How can a small helical protein grip a surface that is partly greasy and partly polar? The target, a DUF1488 domain-containing protein from Burkholderiaceae, offers strands where leucines lie among glutamates, serines and histidines, with a short helix and a loop alongside. Covering such a site displaces water, so polar groups need new partners while nonpolar groups need a close fit.

Target sequence: MEDSLLLEGNGYYCHCSVFEVKPGAWEASVLFERKSDHATGKTLIDGKRHKLSATFASRDEAMQAVSKYALDHAARDDTGL

Starting binder, 79 residues: HERNASGFSEEEERRFLKRVRKLYRKNLDLLDRTRPVTRKFINYLFDKVENALKILSSEEAAELLEEARRKREEYLRRQ

The two are predicted to dock like this:
């Protein structure tokens, strides 16, 4: 089962995802996308995905970590876009 | 934001529609596996697909746009 959370900050959509890769081990990633790119239809502009290198013991820990990561990086324009 | 004129050749439109259809199906699969699903998340996913389809002129694009609009309402009602 995949859990997703959509966050916004500094003109970005931040689509956070967490997955349990084995019992008690969760991974997390965030897809950054400029809101302006999301709105355009012409090119289906892809966002930039960041995968956190850590694993987490629980779903809530994974989601909290990637949410903080996403908002911090979006605020600093450190998304790779 | 760009809404109307396509600069696509017939072949380019076909390839682009194929990409949009793939994204649409991926989004449906994601919505079926995601908990919780919010109205904001539904709208986020469908906005991109519908905006892409609106610039195309083929009958196939129009049919997919109508299907996508029906599916969006379906997911919003489940909220």
């Amino acid at each position: 089962m995949e859990d997703s959370l959509l966050l916004e900050g500094n003109g970005y959509y931040c689509h956070c995802s967490v997955f349990e890769v084995k019992p008690g081990a969760w991974e997390a990633s965030v897809l950054f996308e400029r809101k302006s790119d999301h709105a355009t239809g012409k090119t289906l502009i892809d966002g930039k995905r960041h995968k956190l290198s850590a694993t987490f013991a629980s779903r809530d820990e994974a989601m909290q970590a990637v949410s903080k990561y996403a908002l911090d990086h979006a605020a600093r324009d450190d998304t790779g876009l | 934001h760009e809404r109307n004129a396509s600069g696509f050749s017939e072949e380019e439109e076909r390839r682009f529609l194929k990409r949009v259809r793939k994204l649409y199906r991926k989004n449906l699969d994601l919505l079926d596996r995601t908990r919780p699903v919010t109205r904001k998340f539904i709208n986020y996913l469908f906005d991109k697909v519908e905006n892409a389809l609106k610039i195309l002129s083929s009958e196939e694009a129009a049919e997919l746009l109508e299907e996508a609009r029906r599916k969006r309402e379906e997911y919003l009602r489940r909220q």

The structures and binding effects below may be plausible, but all are computed and none is measured. Each variant is compared with the parent sequence, the best design so far. Mutated residues belong to the binder, and the partners they touch belong to the target.

Q: Binder Lys40 forms a salt bridge with target Glu8 and rests against Leu6. Tyr44 covers Leu6, Tyr13 and His38, hydrogen bonding to Glu33 and, through backbone, to His38. The variant p.Lys40Glu/p.Tyr44Ser would impair recognition of the target. True?

A: True, recognition is predicted to suffer badly. No reliable bound arrangement emerges. Glutamate probably repels Glu8, while serine is too small to replace the ring.

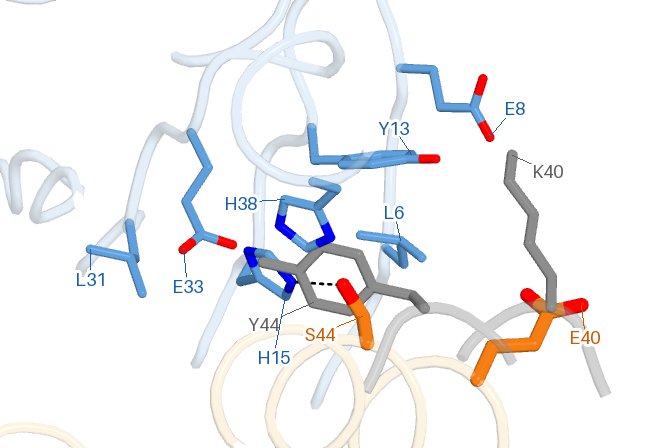
The p.Lys40Glu/p.Tyr44Ser mutations near target Leu6, Glu8, Tyr13, Glu33 and His38, with old side chains gray, new ones orange and target residues blue. Here and below, any dashes link polar atoms that lie close in one sampled model; the text goes by what most predictions agree on, which may be fewer bonds.

Q: Phe16, in the first helix, lies against the target loop at Lys42, Thr43 and Leu44. Lys48, in the second, pairs with Glu33, touches His38 and Leu44, and hydrogen bonds to the Ile45 backbone. Does p.Phe16Val/p.Lys48Pro improve, impair or maintain binding?

A: It likely impairs binding severely. The binder's placement becomes uncertain. Valine has less reach, and proline removes the charge and may kink the helix.

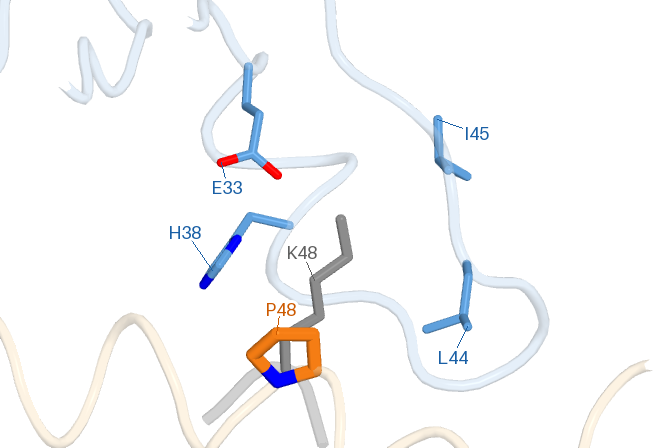
The p.Lys48Pro mutation near target Glu33, His38, Leu44 and Ile45.

Q: Binder Glu2 and Pro36 sit in loops, neither in steady contact with the target. Does p.Glu2Ala/p.Pro36Arg strengthen binding?

A: Yes, predicted binding strengthens, and this becomes the parent sequence. Ala2 remains unengaged, Arg36 grazes target Asp3 and Ser4, and binder Arg35 approaches the like-charged target Arg59. These contacts hardly explain the gain, though a more flexible, more positive loop might suit the acidic strand nearby.

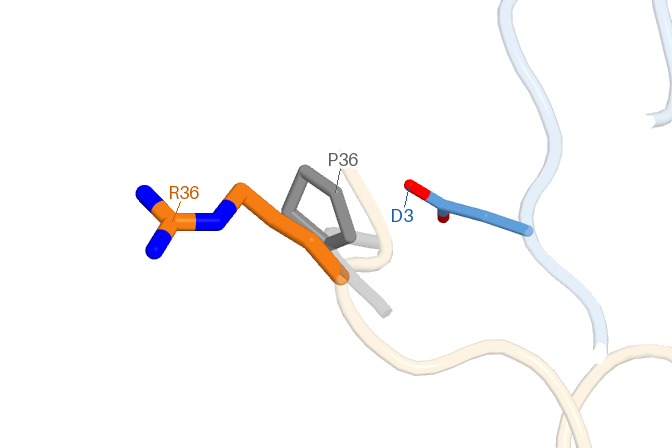
The p.Pro36Arg mutation near target Asp3.

Q: Phe16 spans the target loop from Lys42 to Leu44, while Leu30 only brushes Glu2, Ser4 and His15. Would p.Phe16Leu/p.Leu30Tyr hurt how this binder sticks?

A: Yes, it is predicted to hurt a great deal. Tyr30 meets Ser4 and hydrogen bonds to it, but Leu16 retains only Leu44, and binder Arg35 loses a backbone hydrogen bond to target Glu2. Reduced coverage of the loop may outweigh the new bond.

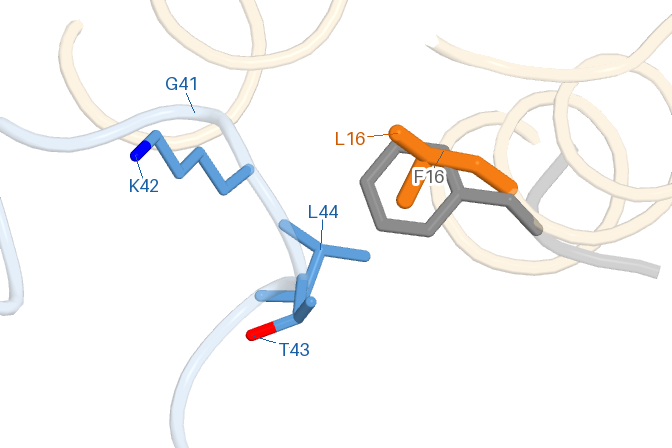
The p.Phe16Leu mutation near target Gly41, Lys42, Thr43 and Leu44.

Q: Leu23 lightly touches target Leu44, and Thr34, in the loop between the helices, sits against Ser4. Can you tell whether binding gets worse or better with p.Leu23Ile/p.Thr34Ile?

A: Much worse, most likely. The model finds no convincing complex. Isoleucine at 34 removes a hydroxyl beside a polar strand, and at 23 it suits a helix less well than leucine; either could matter.

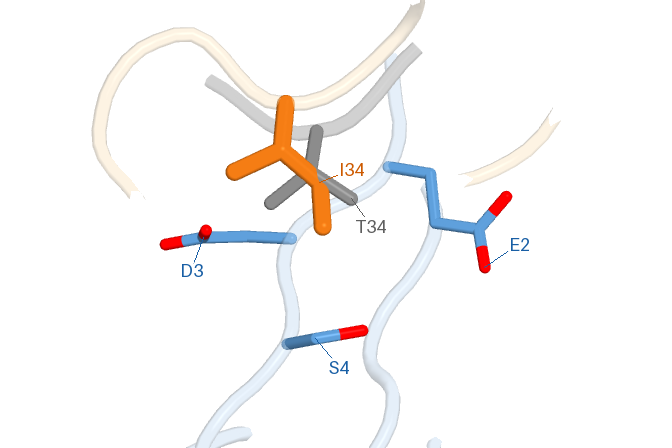
The p.Thr34Ile mutation, laid onto the parent's pose, near target Glu2, Asp3 and Ser4.

Q: Lys40 meets target Leu6 and pairs with Glu8, and Phe41 rests against Ser4 and His15. The variant p.Lys40Val/p.Phe41Tyr would impair recognition. True?

A: True, the predicted loss is large. Tyr41 contacts Ser4, Leu5, Leu6 and His15, hydrogen bonding to the last, but Val40 merely skims Leu6. Binder Arg35, Lys48 and Asn51 lose hydrogen bonds to the target backbone. Losing the salt bridge or fitting in the hydroxyl may shift the whole binder.

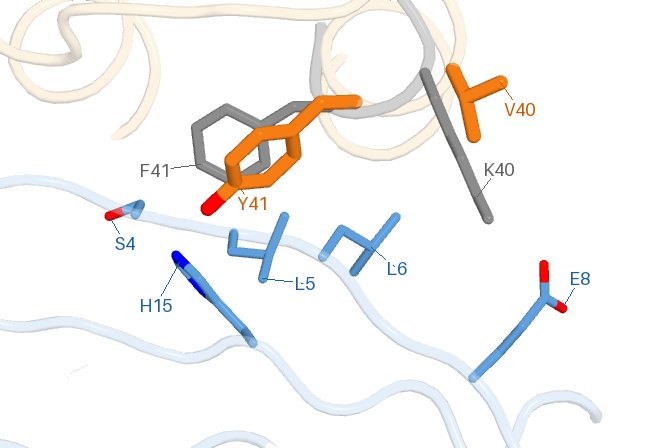
The p.Lys40Val/p.Phe41Tyr mutations near target Ser4, Leu5, Leu6, Glu8 and His15.

Q: Arg19 leans on target Leu44 and hydrogen bonds to the backbone of Thr43 and Leu44. Tyr44 bonds to Glu33 and His38, and in this parent also touches His15. Estimate the effect of p.Arg19Val/p.Tyr44Met: does it improve, impair or maintain binding?

A: It likely impairs binding greatly. No dependable docking remains. Both replacements are nonpolar, so their side chains cannot supply the hydrogen bonds that probably help position the helices.

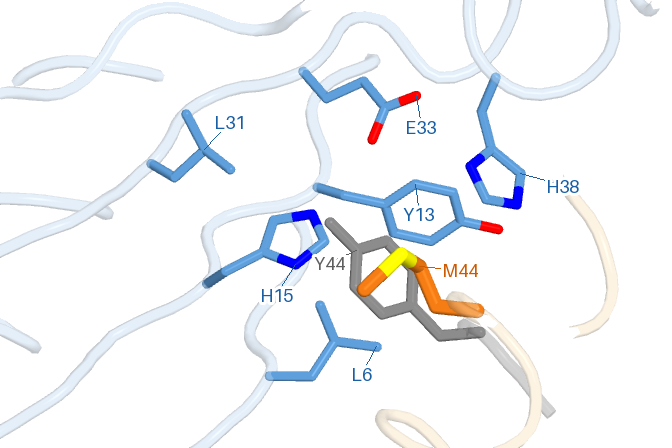
The p.Tyr44Met mutation near target Leu6, Tyr13, His15, Glu33 and His38.

Q: Leu23 just reaches target Leu44, and Phe41 lies over Ser4 and His15. Does p.Leu23Tyr/p.Phe41Met strengthen binding?

A: No, modelled binding gets weaker. Tyr23 settles against Leu44, while Met41 touches Ser4 and Leu5 but leaves His15. Binder Arg19 and Arg35 lose hydrogen bonds to the backbone of target Leu44 and Glu2, respectively. A flexible chain may cover the strands less well than a flat ring.

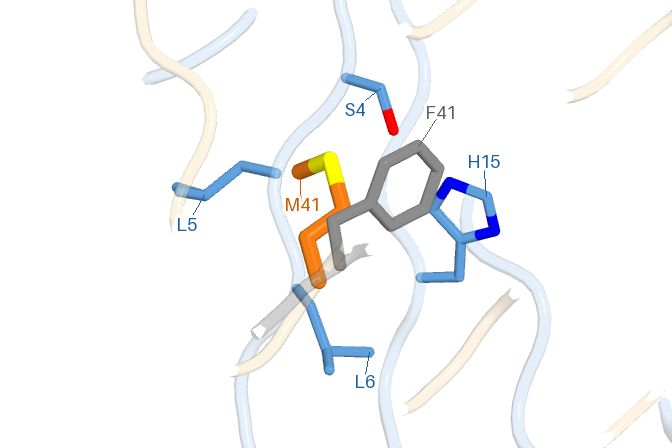
The p.Phe41Met mutation near target Ser4, Leu5, Leu6 and His15.

Q: Lys40 and Tyr44 share target Leu6 and bond to Glu8 and Glu33, respectively. Would p.Lys40Glu/p.Tyr44Glu hurt the binder's hold?

A: Yes, it is predicted to hurt badly. The binder has no well-defined position. Each new carboxylate would face a target glutamate, making repulsion a likely addition to the loss of the ring.

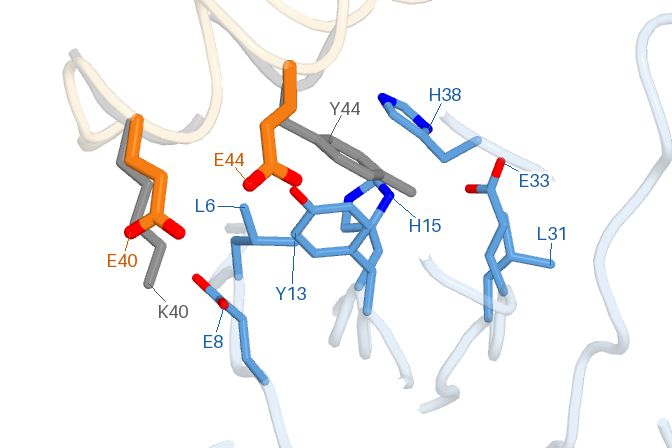
The p.Lys40Glu/p.Tyr44Glu mutations, laid onto the parent's pose, near target Leu6, Glu8, Tyr13 and Glu33.

Q: In the connecting loop, Thr34 contacts target Ser4, and Arg36 brushes Asp3 and Ser4. Does binding get worse or better with p.Thr34Val/p.Arg36Asn?

A: Far worse, most likely. The predicted complex is unreliable. Valine keeps threonine's shape without its hydroxyl, and asparagine removes a positive charge near Asp3. The loop seems sensitive, though the two effects cannot be separated.

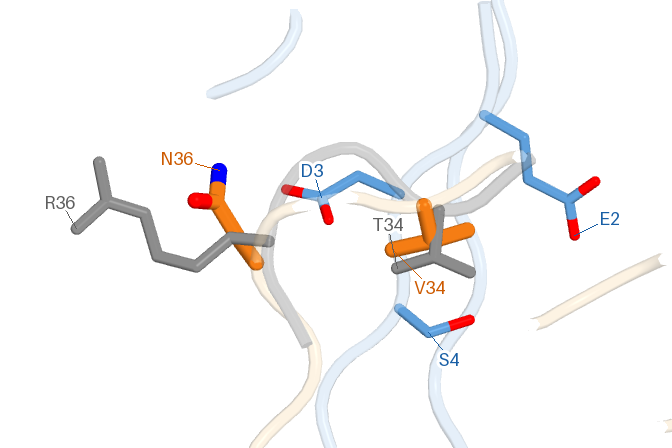
The p.Thr34Val/p.Arg36Asn mutations, laid onto the parent's pose, near target Glu2, Asp3 and Ser4.

Q: Binder Arg33 grazes target Glu2, and Tyr44 hydrogen bonds to Glu33 from among Leu6, Tyr13, His15 and His38. The variant p.Arg33Lys/p.Tyr44Phe would impair recognition. True?

A: True, recognition is expected to fall sharply. Phe44 keeps Leu6, Tyr13 and His38 but loses His15 and the Glu33 bond, and Lys33 has no steady partner. Binder Leu23 closes onto target Leu44, while Arg19 releases the Thr43 backbone. The tyrosine hydroxyl looks important, although the other mutation may contribute.

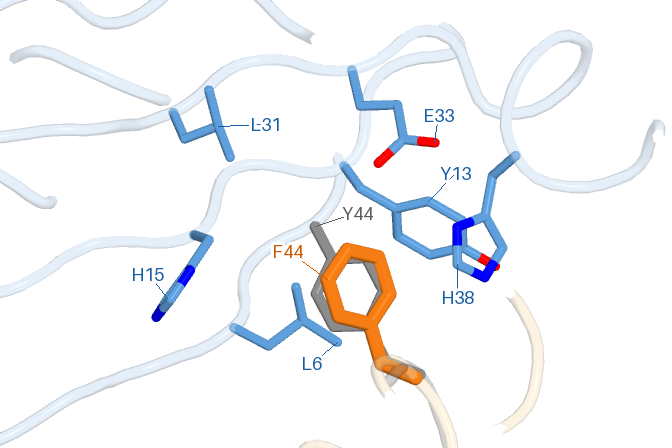
The p.Tyr44Phe mutation near target Leu6, Tyr13, His15, Glu33 and His38.

Q: Phe41 covers target Ser4 and His15, and Lys48 links Glu33 with the Ile45 backbone. Would you estimate that p.Phe41Glu/p.Lys48Tyr improves, impairs or maintains binding?

A: It likely impairs binding heavily. No trustworthy binding mode appears. Glutamate would bring charge where a ring covered the strands, and tyrosine cannot reproduce lysine's salt bridge.

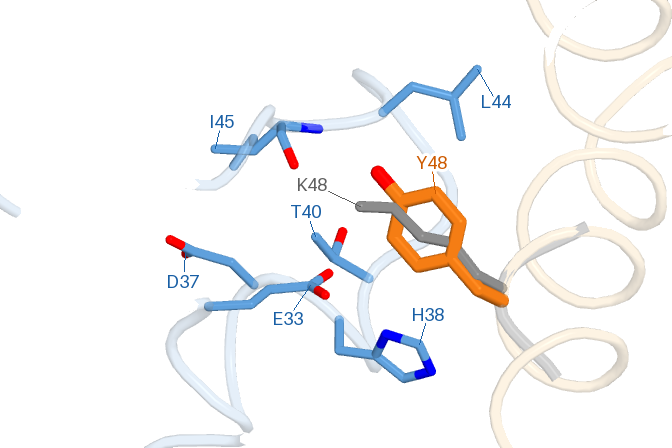
The p.Lys48Tyr mutation, laid onto the parent's pose, near target Glu33, His38, Leu44 and Ile45.

Q: Binder Ser6, in the opening loop, makes glancing contact with target Lys42. Tyr44 sits against Leu6, Tyr13, His15 and His38 and bonds to Glu33. Does p.Ser6Phe/p.Tyr44Leu strengthen binding?

A: No, predicted binding gets much weaker. The model cannot place the binder with any certainty. Like the other replacements at 44, leucine lacks a ring bearing a hydroxyl, which suggests that greasiness alone is insufficient there.

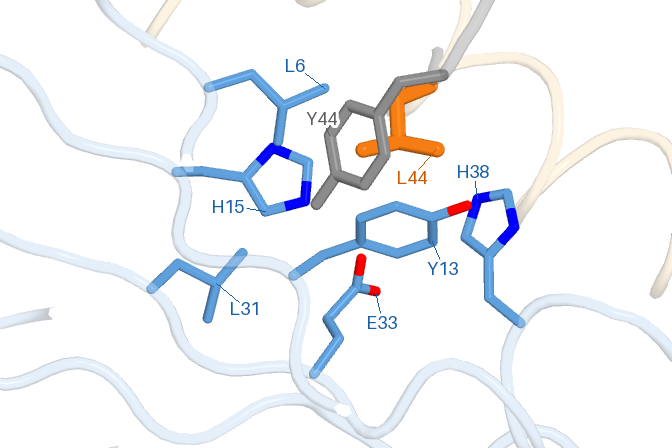
The p.Tyr44Leu mutation near target Leu6, Tyr13, His15, Glu33 and His38.

Q: Glu10, at the start of the first helix, has no steady target contact. Leu30, near its far end, skims Glu2, Ser4 and His15. Would p.Glu10Pro/p.Leu30Glu hurt how the binder sticks?

A: No, it is predicted to help, and it becomes the parent sequence. Glu30 nestles against Ser4 and hydrogen bonds to both Ser4 and His15, while Pro10 stays unengaged. Binder Arg35 trades its backbone bond with target Glu2 for one with Asp3, and Arg19 loses its bond to Leu44. A carboxylate plausibly suits this polar patch better than leucine, though proline may also help by steadying the helix's first turn.

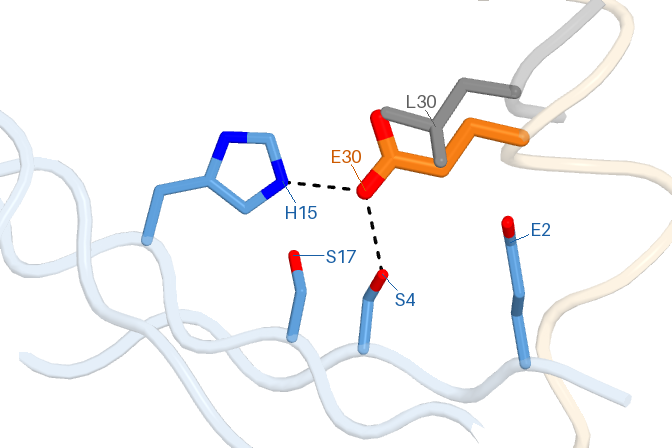
The p.Leu30Glu mutation near target Glu2, Ser4, His15 and Ser17.

Q: Leu23 and Asp47 make only faint contact, with target Leu44 and His38 respectively. Can you tell whether binding gets worse or better with p.Leu23Ala/p.Asp47Asn?

A: Worse, most likely. Both faint contacts persist, but binder Phe16 and Arg19 let go of target Thr43, and Lys48 loses its bond to the Ile45 backbone. The mutated residues may help indirectly by supporting their neighbours.

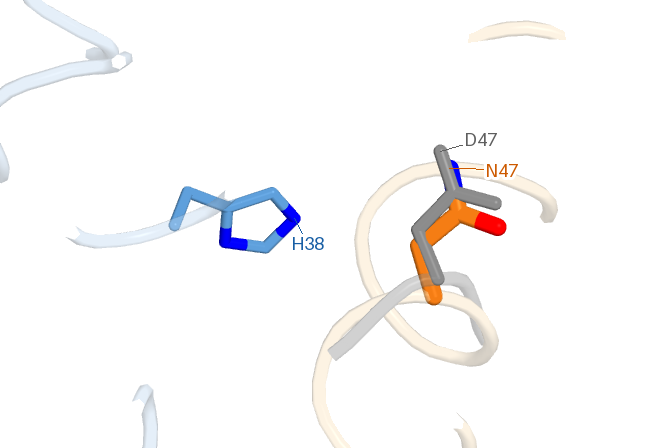
The p.Asp47Asn mutation near target His38.

Q: Phe16 lies along target Lys42, Thr43 and Leu44, and Glu30 hydrogen bonds to Ser4 and His15. The variant p.Phe16Glu/p.Glu30Tyr would impair recognition. True?

A: True, severe impairment is predicted. No credible complex forms in the model. Glutamate probably makes poor cover for Leu44, and tyrosine may not satisfy Ser4 and His15 together. As before, Tyr30 arrives with the loss of Phe16, so its own effect is unknown.

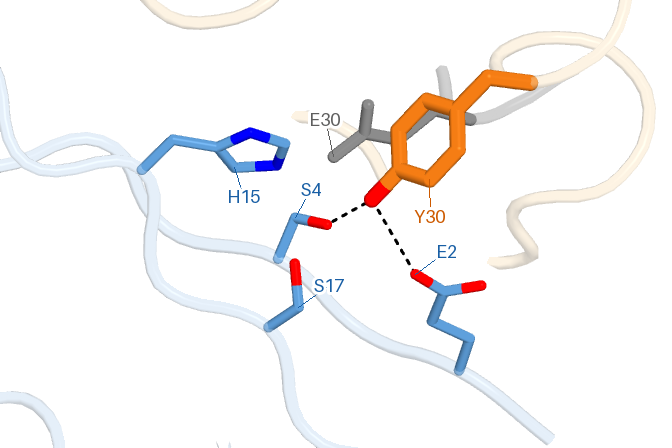
The p.Glu30Tyr mutation near target Glu2, Ser4, His15 and Ser17.

Q: Arg19 and Lys48 both touch target Leu44, hydrogen bonding to the backbone of Thr43 and Ile45 respectively, and Lys48 also pairs with Glu33. Does p.Arg19Met/p.Lys48Ile improve, impair or maintain binding?

A: It likely impairs binding by a wide margin. The bound orientation is left unresolved. Nonpolar chains could still meet Leu44, but would presumably leave the backbone groups and Glu33 without partners.

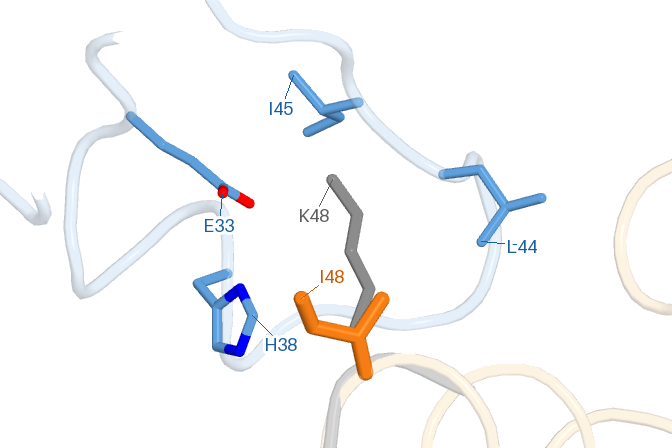
The p.Lys48Ile mutation, laid onto the parent's pose, near target Glu33, His38, Leu44 and Ile45.

Q: Thr34 rests against target Ser4. Arg35 makes a backbone hydrogen bond to Asp3, lies against the like-charged Arg59 and forms a salt bridge with Asp60. Does p.Thr34Ala/p.Arg35Pro strengthen binding?

A: No, computed binding gets far weaker. Ala34 has no steady contact, and Pro35 touches only Asp3. Binder Arg19 regains its bond to the target Leu44 backbone, but Glu30 sits less closely against Ser4 and Asn51 loses its bond to Ala39. Proline has neither a backbone NH nor a charge, which probably loosens this end of the interface.

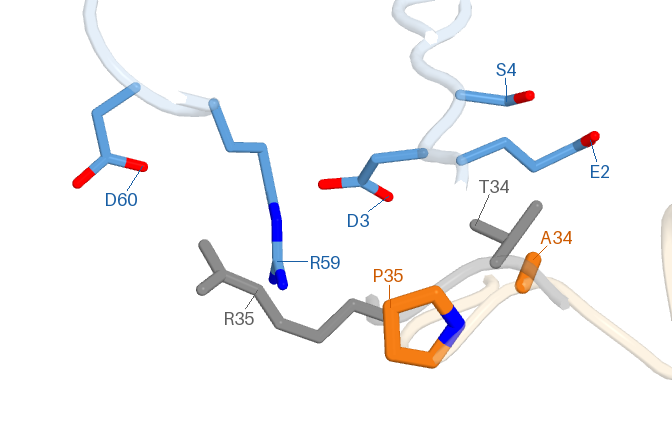
The p.Thr34Ala/p.Arg35Pro mutations near target Glu2, Asp3, Ser4, Arg59 and Asp60.

The best design overall carries p.Glu2Ala/p.Glu10Pro/p.Leu30Glu/p.Pro36Arg. It is predicted to bind far better than the start, with a confidently modelled interface.

Final binder: HARNASGFSPEEERRFLKRVRKLYRKNLDELDRTRRVTRKFINYLFDKVENALKILSSEEAAELLEEARRKREEYLRRQ

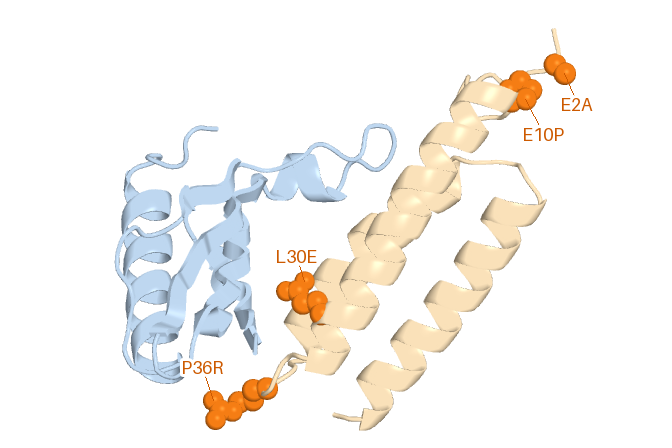
The whole final complex, with the target pale blue, the binder pale orange and side chains that differ from the start as orange spheres.

Because mutations came in pairs, what this target wants is inferred from patterns. Over its strands, the predictions favor the binder's aromatic Phe41 and Tyr44, the tyrosine hydroxyl reaching target Glu33, flanked by positive Lys40 and Lys48 facing Glu8 and Glu33. Along the target loop from Lys42 to Ile45, they favor a large ring at binder position 16 and long hydrogen bond donors at 19 and 48. At the polar end, they favor Glu30 beside target Ser4 and His15, a small polar Thr34, and arginines at 33, 35 and 36 near target Glu2, Asp60 and Asp3.

The predictions argue against acids facing the target's glutamates, nonpolar replacements for side chains that hydrogen bond, smaller residues in place of the rings, and proline at binder position 35 or 48. They favor keeping the established contacts and giving the polar groups at their edge a matching partner.